# Designing a minibinder for an ASCH domain-containing protein

The target is an ASCH domain-containing protein from Bifidobacterium pseudolongum.

Target sequence: MRTTIIITAKIQDEFMELILEGRKKHEIREEPFNGAQAIRYVSSRDGRELGVYRIIDTFEIPRSRKESVIGISAIGAQQFHSLFPDRDDDDRQSLWIAQLGAATTVDELLSGK

Starting binder sequence: QPLKVAIFIRKSKASDGRDSYAINIYRNNADEAIETLEKIKKSNDPLARKAIEKAIKKLKKGELSFAVILKDGGDSVKVTVKPIN

The two are predicted to dock like this:
Amino acid sequence: MRTTIIITAKIQDEFMELILEGRKKHEIREEPFNGAQAIRYVSSRDGRELGVYRIIDTFEIPRSRKESVIGISAIGAQQFHSLFPDRDDDDRQSLWIAQLGAATTVDELLSGK
Amino acid sequence: QPLKVAIFIRKSKASDGRDSYAINIYRNNADEAIETLEKIKKSNDPLARKAIEKAIKKLKKGELSFAVILKDGGDSVKVTVKPIN
């Protein structure tokens, strides 16, 4: 087995629908992805597994520049600001963005294809 | 063959009142697990870095099944290491 790092993230069911529809193509987080190859989404409502998606690329921005990524978040400005409110130390904080790729499974990732 | 190793890092932050996330790491053996932990600790907050450092020390002593739990001001980090097939 090659190195496999998977982030498990909670997602609202409605945001998961945007991913399934191809309308949401980026994940935005307040924590680094740490070189993860995939995100394993679980429902924020009941914890059920919703799917595993490959990460194509990641980048980091200062949190003070969060307005620049509202569009690619696909979740609308009101929801975005609710999840990422202004903070006094925004200039010392980051947001991390991952570009989502193809759906996969944990078993495929562990096997190396 | 070497026993495979899974590492689960779970962070919880008091400031937003929710679990923040979990990182699942799968490596072929303890030496590779240590290498990965050394690499990722640098991009983590001080509490998580300290928990990861403690996990590295235990791996270097030959422990393959354990948990490290650190708490500070309502924040918590749990690093779980276990062998897998």
């Amino acid at each position: 087995m090659r190195t496999t790092i998977i982030i498990t993230a909670k997602i609202q069911d409605e945001f998961m629908e945007l991913i399934l529809e191809g309308r949401k193509k980026h994940e935005i987080r307040e924590e680094p992805f740490n070189g993860a190859q995939a995100i394993r989404y679980v429902s924020s409502r009941d914890g059920r597994e919703l799917g595993v998606y490959r990460i194509i690329d990641t980048f980091e921005i200062p949190r003070s520049r969060k307005e620049s990524v509202i569009g690619i978040s696909a979740i609308g400005a009101q929801q975005f600001h609710s999840l990422f409110p202004d903070r006094d130390d925004d200039d010392r904080q980051s947001l991390w963005i991952a570009q989502l790729g193809a759906a996969t499974t944990v078993d495929e990732l562990l096997s190396g294809k | 063959q070497p026993l495979k190793v899974a590492i689960f890092i779970r962070k919880s932050k008091a400031s937003d009142g929710r679990d923040s996330y979990a990182i699942n790491i799968y490596r072929n053996n303890a030496d590779e697990a240590i290498e990965t932990l050394e690499k990722i600790k640098k991009s983590n907050d001080p509490l998580a870095r300290k928990a990861i450092e403690k996990a590295i020390k235990k791996l270097k002593k030959g422990e393959l099944s354990f948990a490290v739990i650190l708490k500070d001001g309502g924040d918590s980090v749990k690093v779980t290491v276990k062998p897998i097939n």

All structures and binding effects described here are computed, and only experiments could confirm them.

## 1. A22S

Binder A22, in the second strand, forms a backbone hydrogen bond with target T8. What happens when it becomes serine?

Predicted binding is reduced, and the binder has no reliable placement on the target. Serine keeps the same backbone groups, so the added hydroxyl may be a poor fit beside the paired strands. The starting sequence remains the working design.

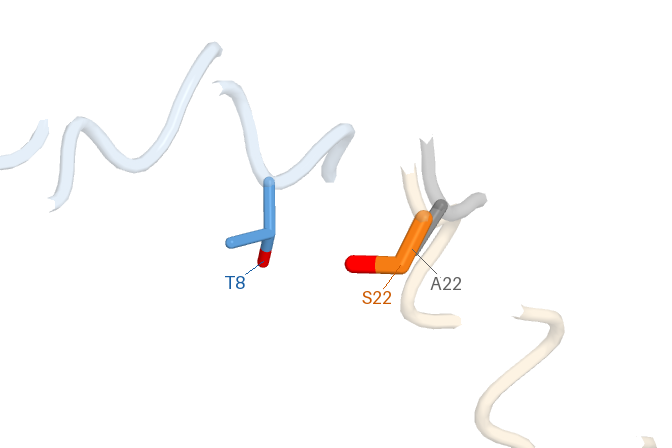
A22S is shown near target T8, with the old side chain gray, the new one orange and target residues blue. Throughout, dashed lines are the polar contacts of just the one model drawn; a bond that most other predictions lack is treated as absent in the text.

## 2. I25V and Y26E

Binder I25 only grazes target T4 and I5, while Y26 pairs its backbone with T4 and rests against L110. How do valine and glutamate fare here?

The variant is a poorer predicted binder, with an uncertain position, and is dropped. Putting a charge where an aromatic ring met a leucine is a plausible cause, although I25V could contribute.

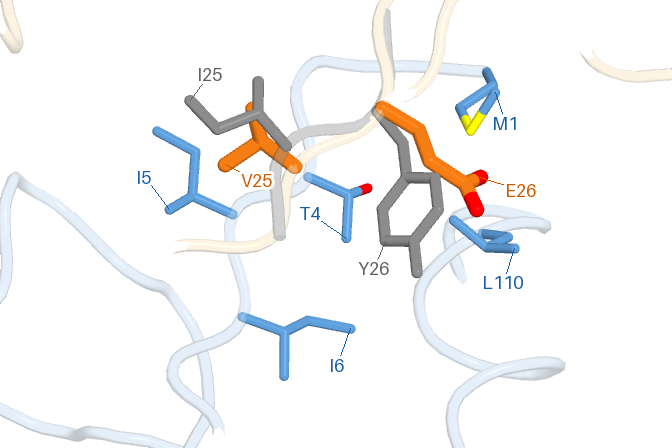
I25V and Y26E are overlaid on the earlier design's pose, near target T4, I5 and L110.

## 3. A22R and I23L

Next to binder A22 and its bond to target T8, I23 lightly brushes target I5, I6, I7 and N34. What do arginine at 22 and leucine at 23 do?

Computed binding goes down, no clear binding mode emerges, and neither mutation is kept. Arginine may crowd the strand pairing, and leucine favors a strand less than isoleucine does. Either could be responsible.

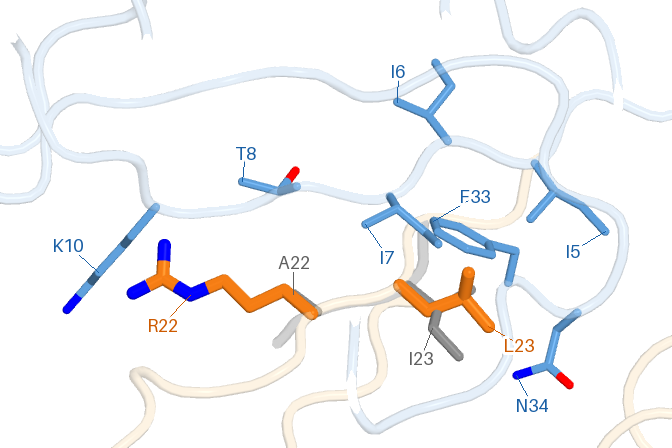
A22R and I23L are shown with target I5 to T8 and N34.

## 4. I40Y and N44S

Binder I40, in the first helix, lies against target N34, and N44 in the following loop hydrogen-bonds to that same residue. What follows from tyrosine at 40 and serine at 44?

The pair is expected to hurt and is set aside. The complex becomes uncertain, perhaps because tyrosine is too bulky or because serine is too short to reach N34.

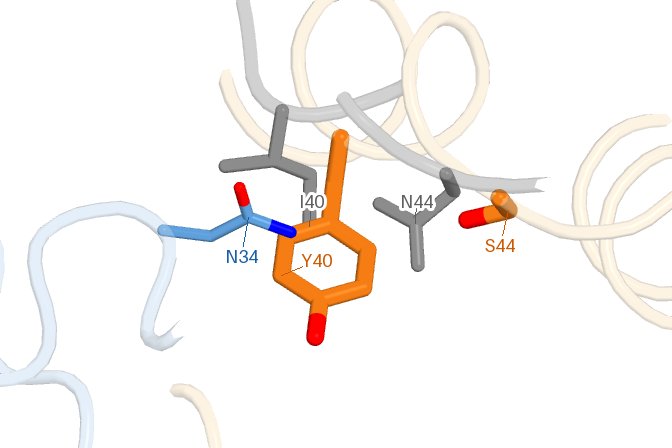
I40Y and N44S are shown beside target N34.

## 5. Y26N and T36Y

Binder Y26 contacts target T4 and L110, and T36 in the first helix sits against target I5. What if tyrosine moves from one site to the other, leaving asparagine at 26?

Predicted binding is reduced, with no dependable pose, so the working design stands. Asparagine offers L110 little nonpolar surface, and a ring at 36 may crowd I5, but their effects cannot be separated.

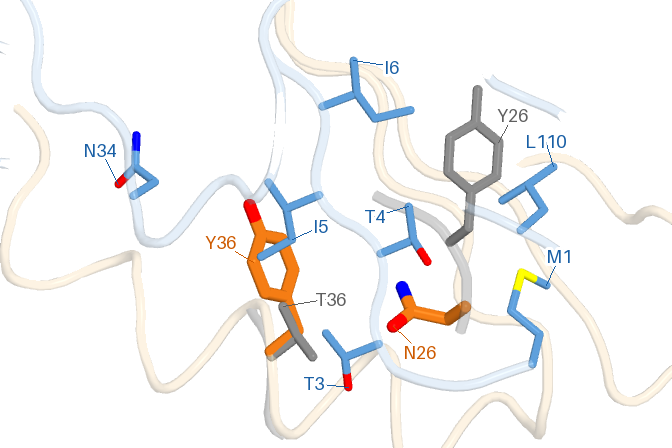
Y26N and T36Y are overlaid on the earlier design's pose, near target T4, I5 and L110.

## 6. N24L

Binder N24, in the second strand, pairs its backbone with target I6, packs against it, and hydrogen-bonds to T8. How does leucine compare?

This variant is a poorer predicted binder, cannot be placed with confidence, and is not adopted. Leucine suits a neighbor like I6 chemically, but its side chain cannot hydrogen-bond to T8, a loss that may matter in this sequence.

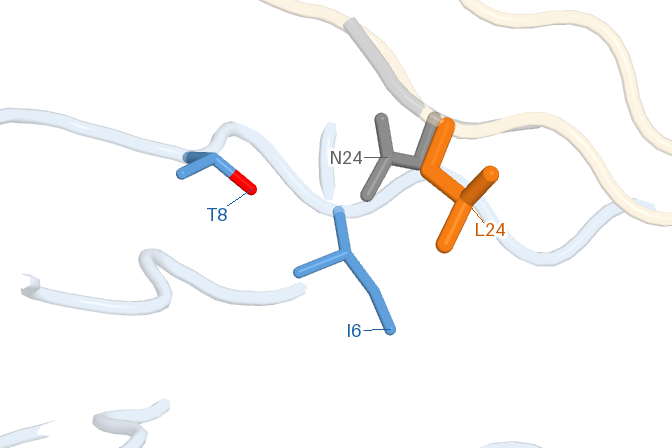
N24L is shown with target I6 and T8.

## 7. A22P and I40Y

Binder A22 holds target T8 through its backbone, and I40 leans on target N34. What is the effect of proline at 22 together with tyrosine at 40?

Computed binding goes down, the binder's position is unresolved, and both mutations are discarded. Proline lacks the backbone NH used in strand pairing, which makes it a likely culprit. However, I40Y also appeared in the weaker predicted binder of step 4 and may share the blame.

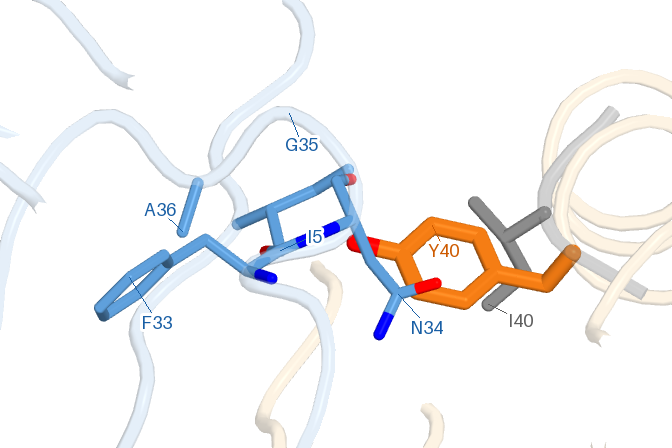
I40Y is overlaid on the earlier design's pose, near target I5 and N34.

## 8. N24L and R27A

Binder N24 contacts target I6 and T8, while R27, further along the strand, hydrogen-bonds to target T3 and packs against it. What happens with leucine at 24 and alanine at 27?

Predicted binding is greatly improved, and this becomes the working design. The binder shifts on the target. L24 keeps the backbone bond to I6, A27 hardly reaches T3, and binder S43 now meets target P32.

Since N24L alone lowered predicted binding, R27A makes the difference when leucine is present. Removing the long arginine may let the strand settle into a better position. R27A was not tried alone, so whether leucine adds anything is unknown.

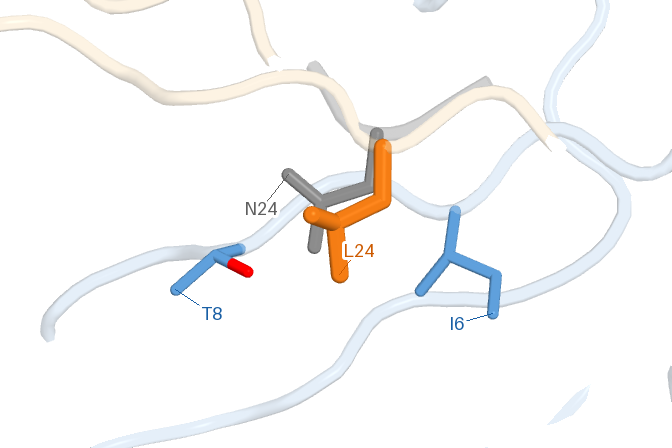
N24L is shown with target I6 and T8.

## 9. A22T and I23K

In the working design, binder A22 still pairs with target T8, and I23 now packs against target I7 and N34. How do threonine and lysine perform in their places?

The variant is a much poorer predicted binder, lacks a convincing pose, and is rejected. Lysine would bring a charge against nonpolar I7, and threonine adds a hydroxyl at 22, as serine did in step 1. Either could disturb the paired strands.

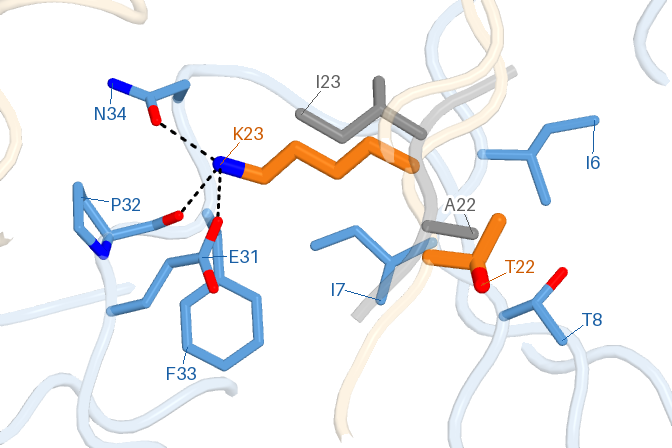
A22T and I23K are shown with target I7, T8 and N34.

## 10. S12P

Binder S12 lies in a loop and has no consistent contact with the target. What does proline do there?

Computed binding goes up sharply, and S12P joins the working design. The proline makes no steady contact either, but other residues rearrange. Binder S20 gains a hydrogen bond to target K10, and Y26 gains packing against I6 and V106. Meanwhile, binder I25 stops packing on target I5, as does Y26 on T4. Proline restricts the backbone, so it may hold the loop in a shape that presents the next strand well.

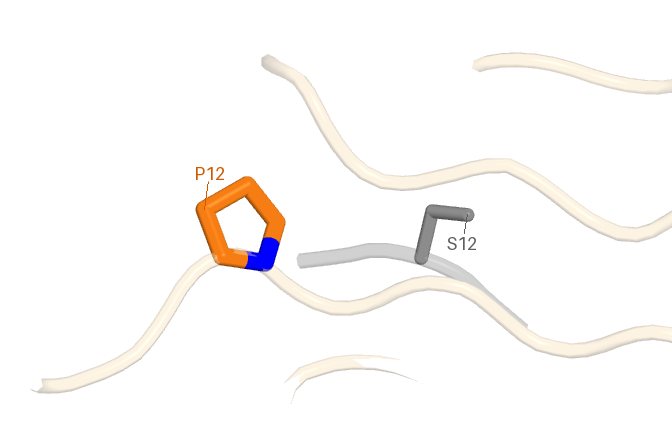
S12P is shown with the old binder overlaid on the new pose and no target residue close enough to draw.

## 11. K42D

Binder K42, in the first helix, makes no lasting contact with the target. What comes of reversing its charge with aspartate?

The mutation is expected to hurt considerably and is left out. D42 also stays clear of the target. Binder I25 regains its packing on target I5, but target K10 loses its salt bridge to binder D19 and its hydrogen bond to S20. The hydrogen bond from binder Y21 to target E31 goes too. The effect appears indirect, perhaps because aspartate is unfavorable in a helix or alters the binder's charge balance.

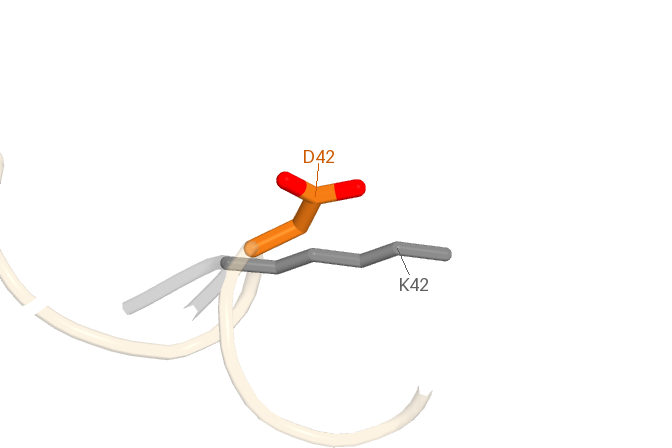
K42D is shown with no target residue close enough to draw.

## 12. S20P and Y26S

Binder S20 hydrogen-bonds to target K10. Along the same strand, Y26 pairs with target T4 and nestles against I6, V106 and L110. What if they become proline and serine, respectively?

Predicted binding is greatly reduced, no trustworthy pose remains, and the working design is retained. Proline removes a hydroxyl and may distort the strand, while serine is too small to cover the nonpolar patch. Both explanations are plausible.

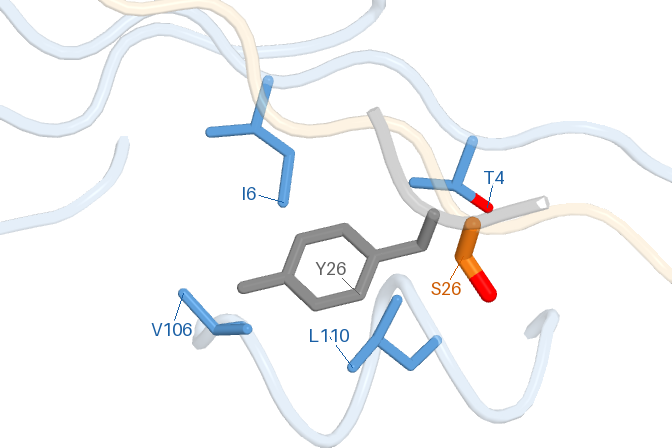
Y26S is shown with target T4, I6, V106 and L110.

## 13. E32K

Binder E32, in the first helix, hydrogen-bonds to target T3. How does lysine behave in its place?

Computed binding goes down steeply, leaving the binder without a well-defined position, and E32 is kept. Glutamate can accept a hydrogen bond from threonine, whereas lysine's charged group can only donate. A positive charge may also be unwelcome so near the target's amino terminus and R2.

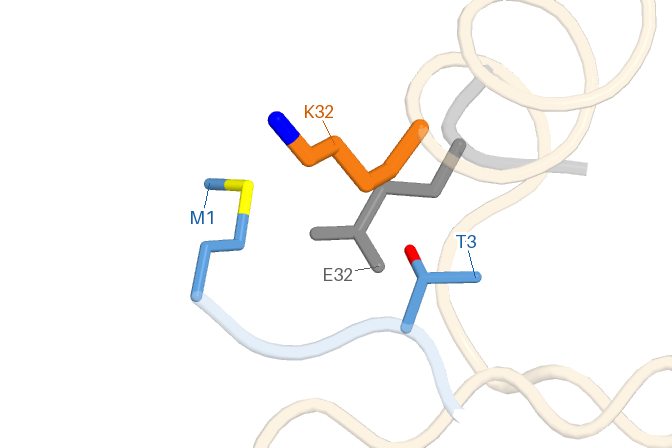
E32K is shown with target M1 and T3.

## 14. K13R and R18Y

Binder loop residue K13 has no steady partner on the target. R18, also in a loop, hydrogen-bonds to the backbone of target L83 and packs against L83 and F84. What do arginine at 13 and tyrosine at 18 bring?

Predicted binding is essentially unchanged, so the pair is not carried forward. R13 finds no steady partner, and Y18 lies against target K10 instead. The arginine contacts at 18 seem dispensable, though the two mutations could offset each other.

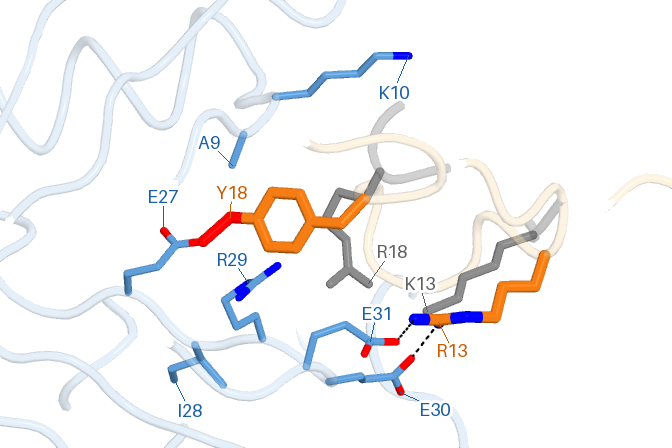
K13R and R18Y are shown near target A9, K10 and E27 to E31.

## 15. K71E

Binder K71, in the third strand, has no regular contact with the target. What does a switch to glutamate do?

Computed binding stays about level, and the working design keeps its lysine. E71 makes no steady contact either, so this site probably tolerates both charges. Compared with step 11, this suggests that the effect of a charge reversal away from the interface depends on its surroundings.

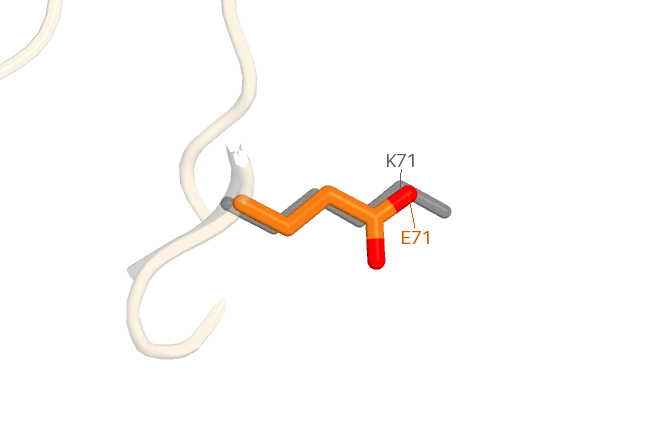
K71E is shown with no target residue close enough to draw.

## 16. R18N

Binder R18 reaches target L83 and F84 from its loop. How does the shorter, neutral asparagine compare?

The variant is about as good a predicted binder, and the working design stays as it is. N18 only skims target A9 and K10, and binder D16 comes near the like charge of target E30. Together with step 14, this suggests that the contacts of R18 contribute little overall.

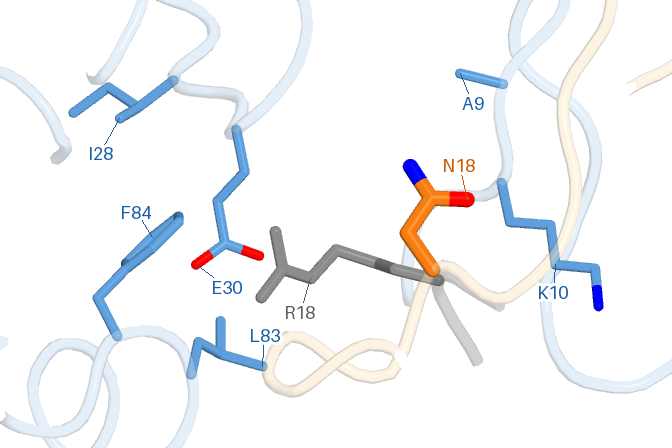
R18N is shown with target A9, K10, E30, L83 and F84.

## What this target wants from a binder

The best design carries S12P, N24L and R27A. It is a far better predicted binder than the start, with a confidently modelled interface.

Final binder sequence: QPLKVAIFIRKPKASDGRDSYAILIYANNADEAIETLEKIKKSNDPLARKAIEKAIKKLKKGELSFAVILKDGGDSVKVTVKPIN

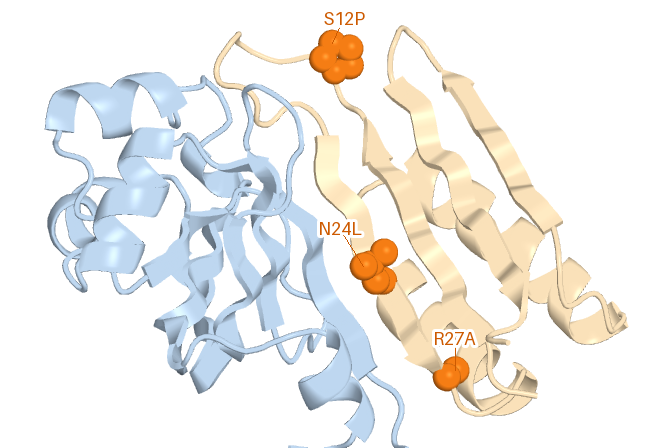
The final complex is shown with the target pale blue, the binder pale orange and the side chains that differ from the start as orange spheres.

The predictions favor a binder strand paired with the target's first strand, with binder A22, L24 and Y26 making backbone bonds to target T8, I6 and T4. Along it, they favor a small alanine at 22, nonpolar I23 against target I7, and an aromatic ring at 26 over target I6, V106 and L110. Leucine at 24 packs on I6 but is favored only in company with alanine at 27.

Polar contacts flank this core. Binder D19 and S20 engage target K10, binder K11 and Y21 engage target E31, and the hydrogen-bond acceptor E32 meets target T3. On the binder's helix, T36 and I40 supply modestly sized side chains against target I5 and N34. Away from the interface, proline is favored at binder position 12, while 18 and 71 appear tolerant.

The predictions argue against serine at binder position 22, lysine at 32 and aspartate at 42. With less certainty, because these mutations came in pairs, they also discourage proline in the pairing strand, a charge at 23, bulkier residues at 22, 36 or 40, and loss of the ring at 26.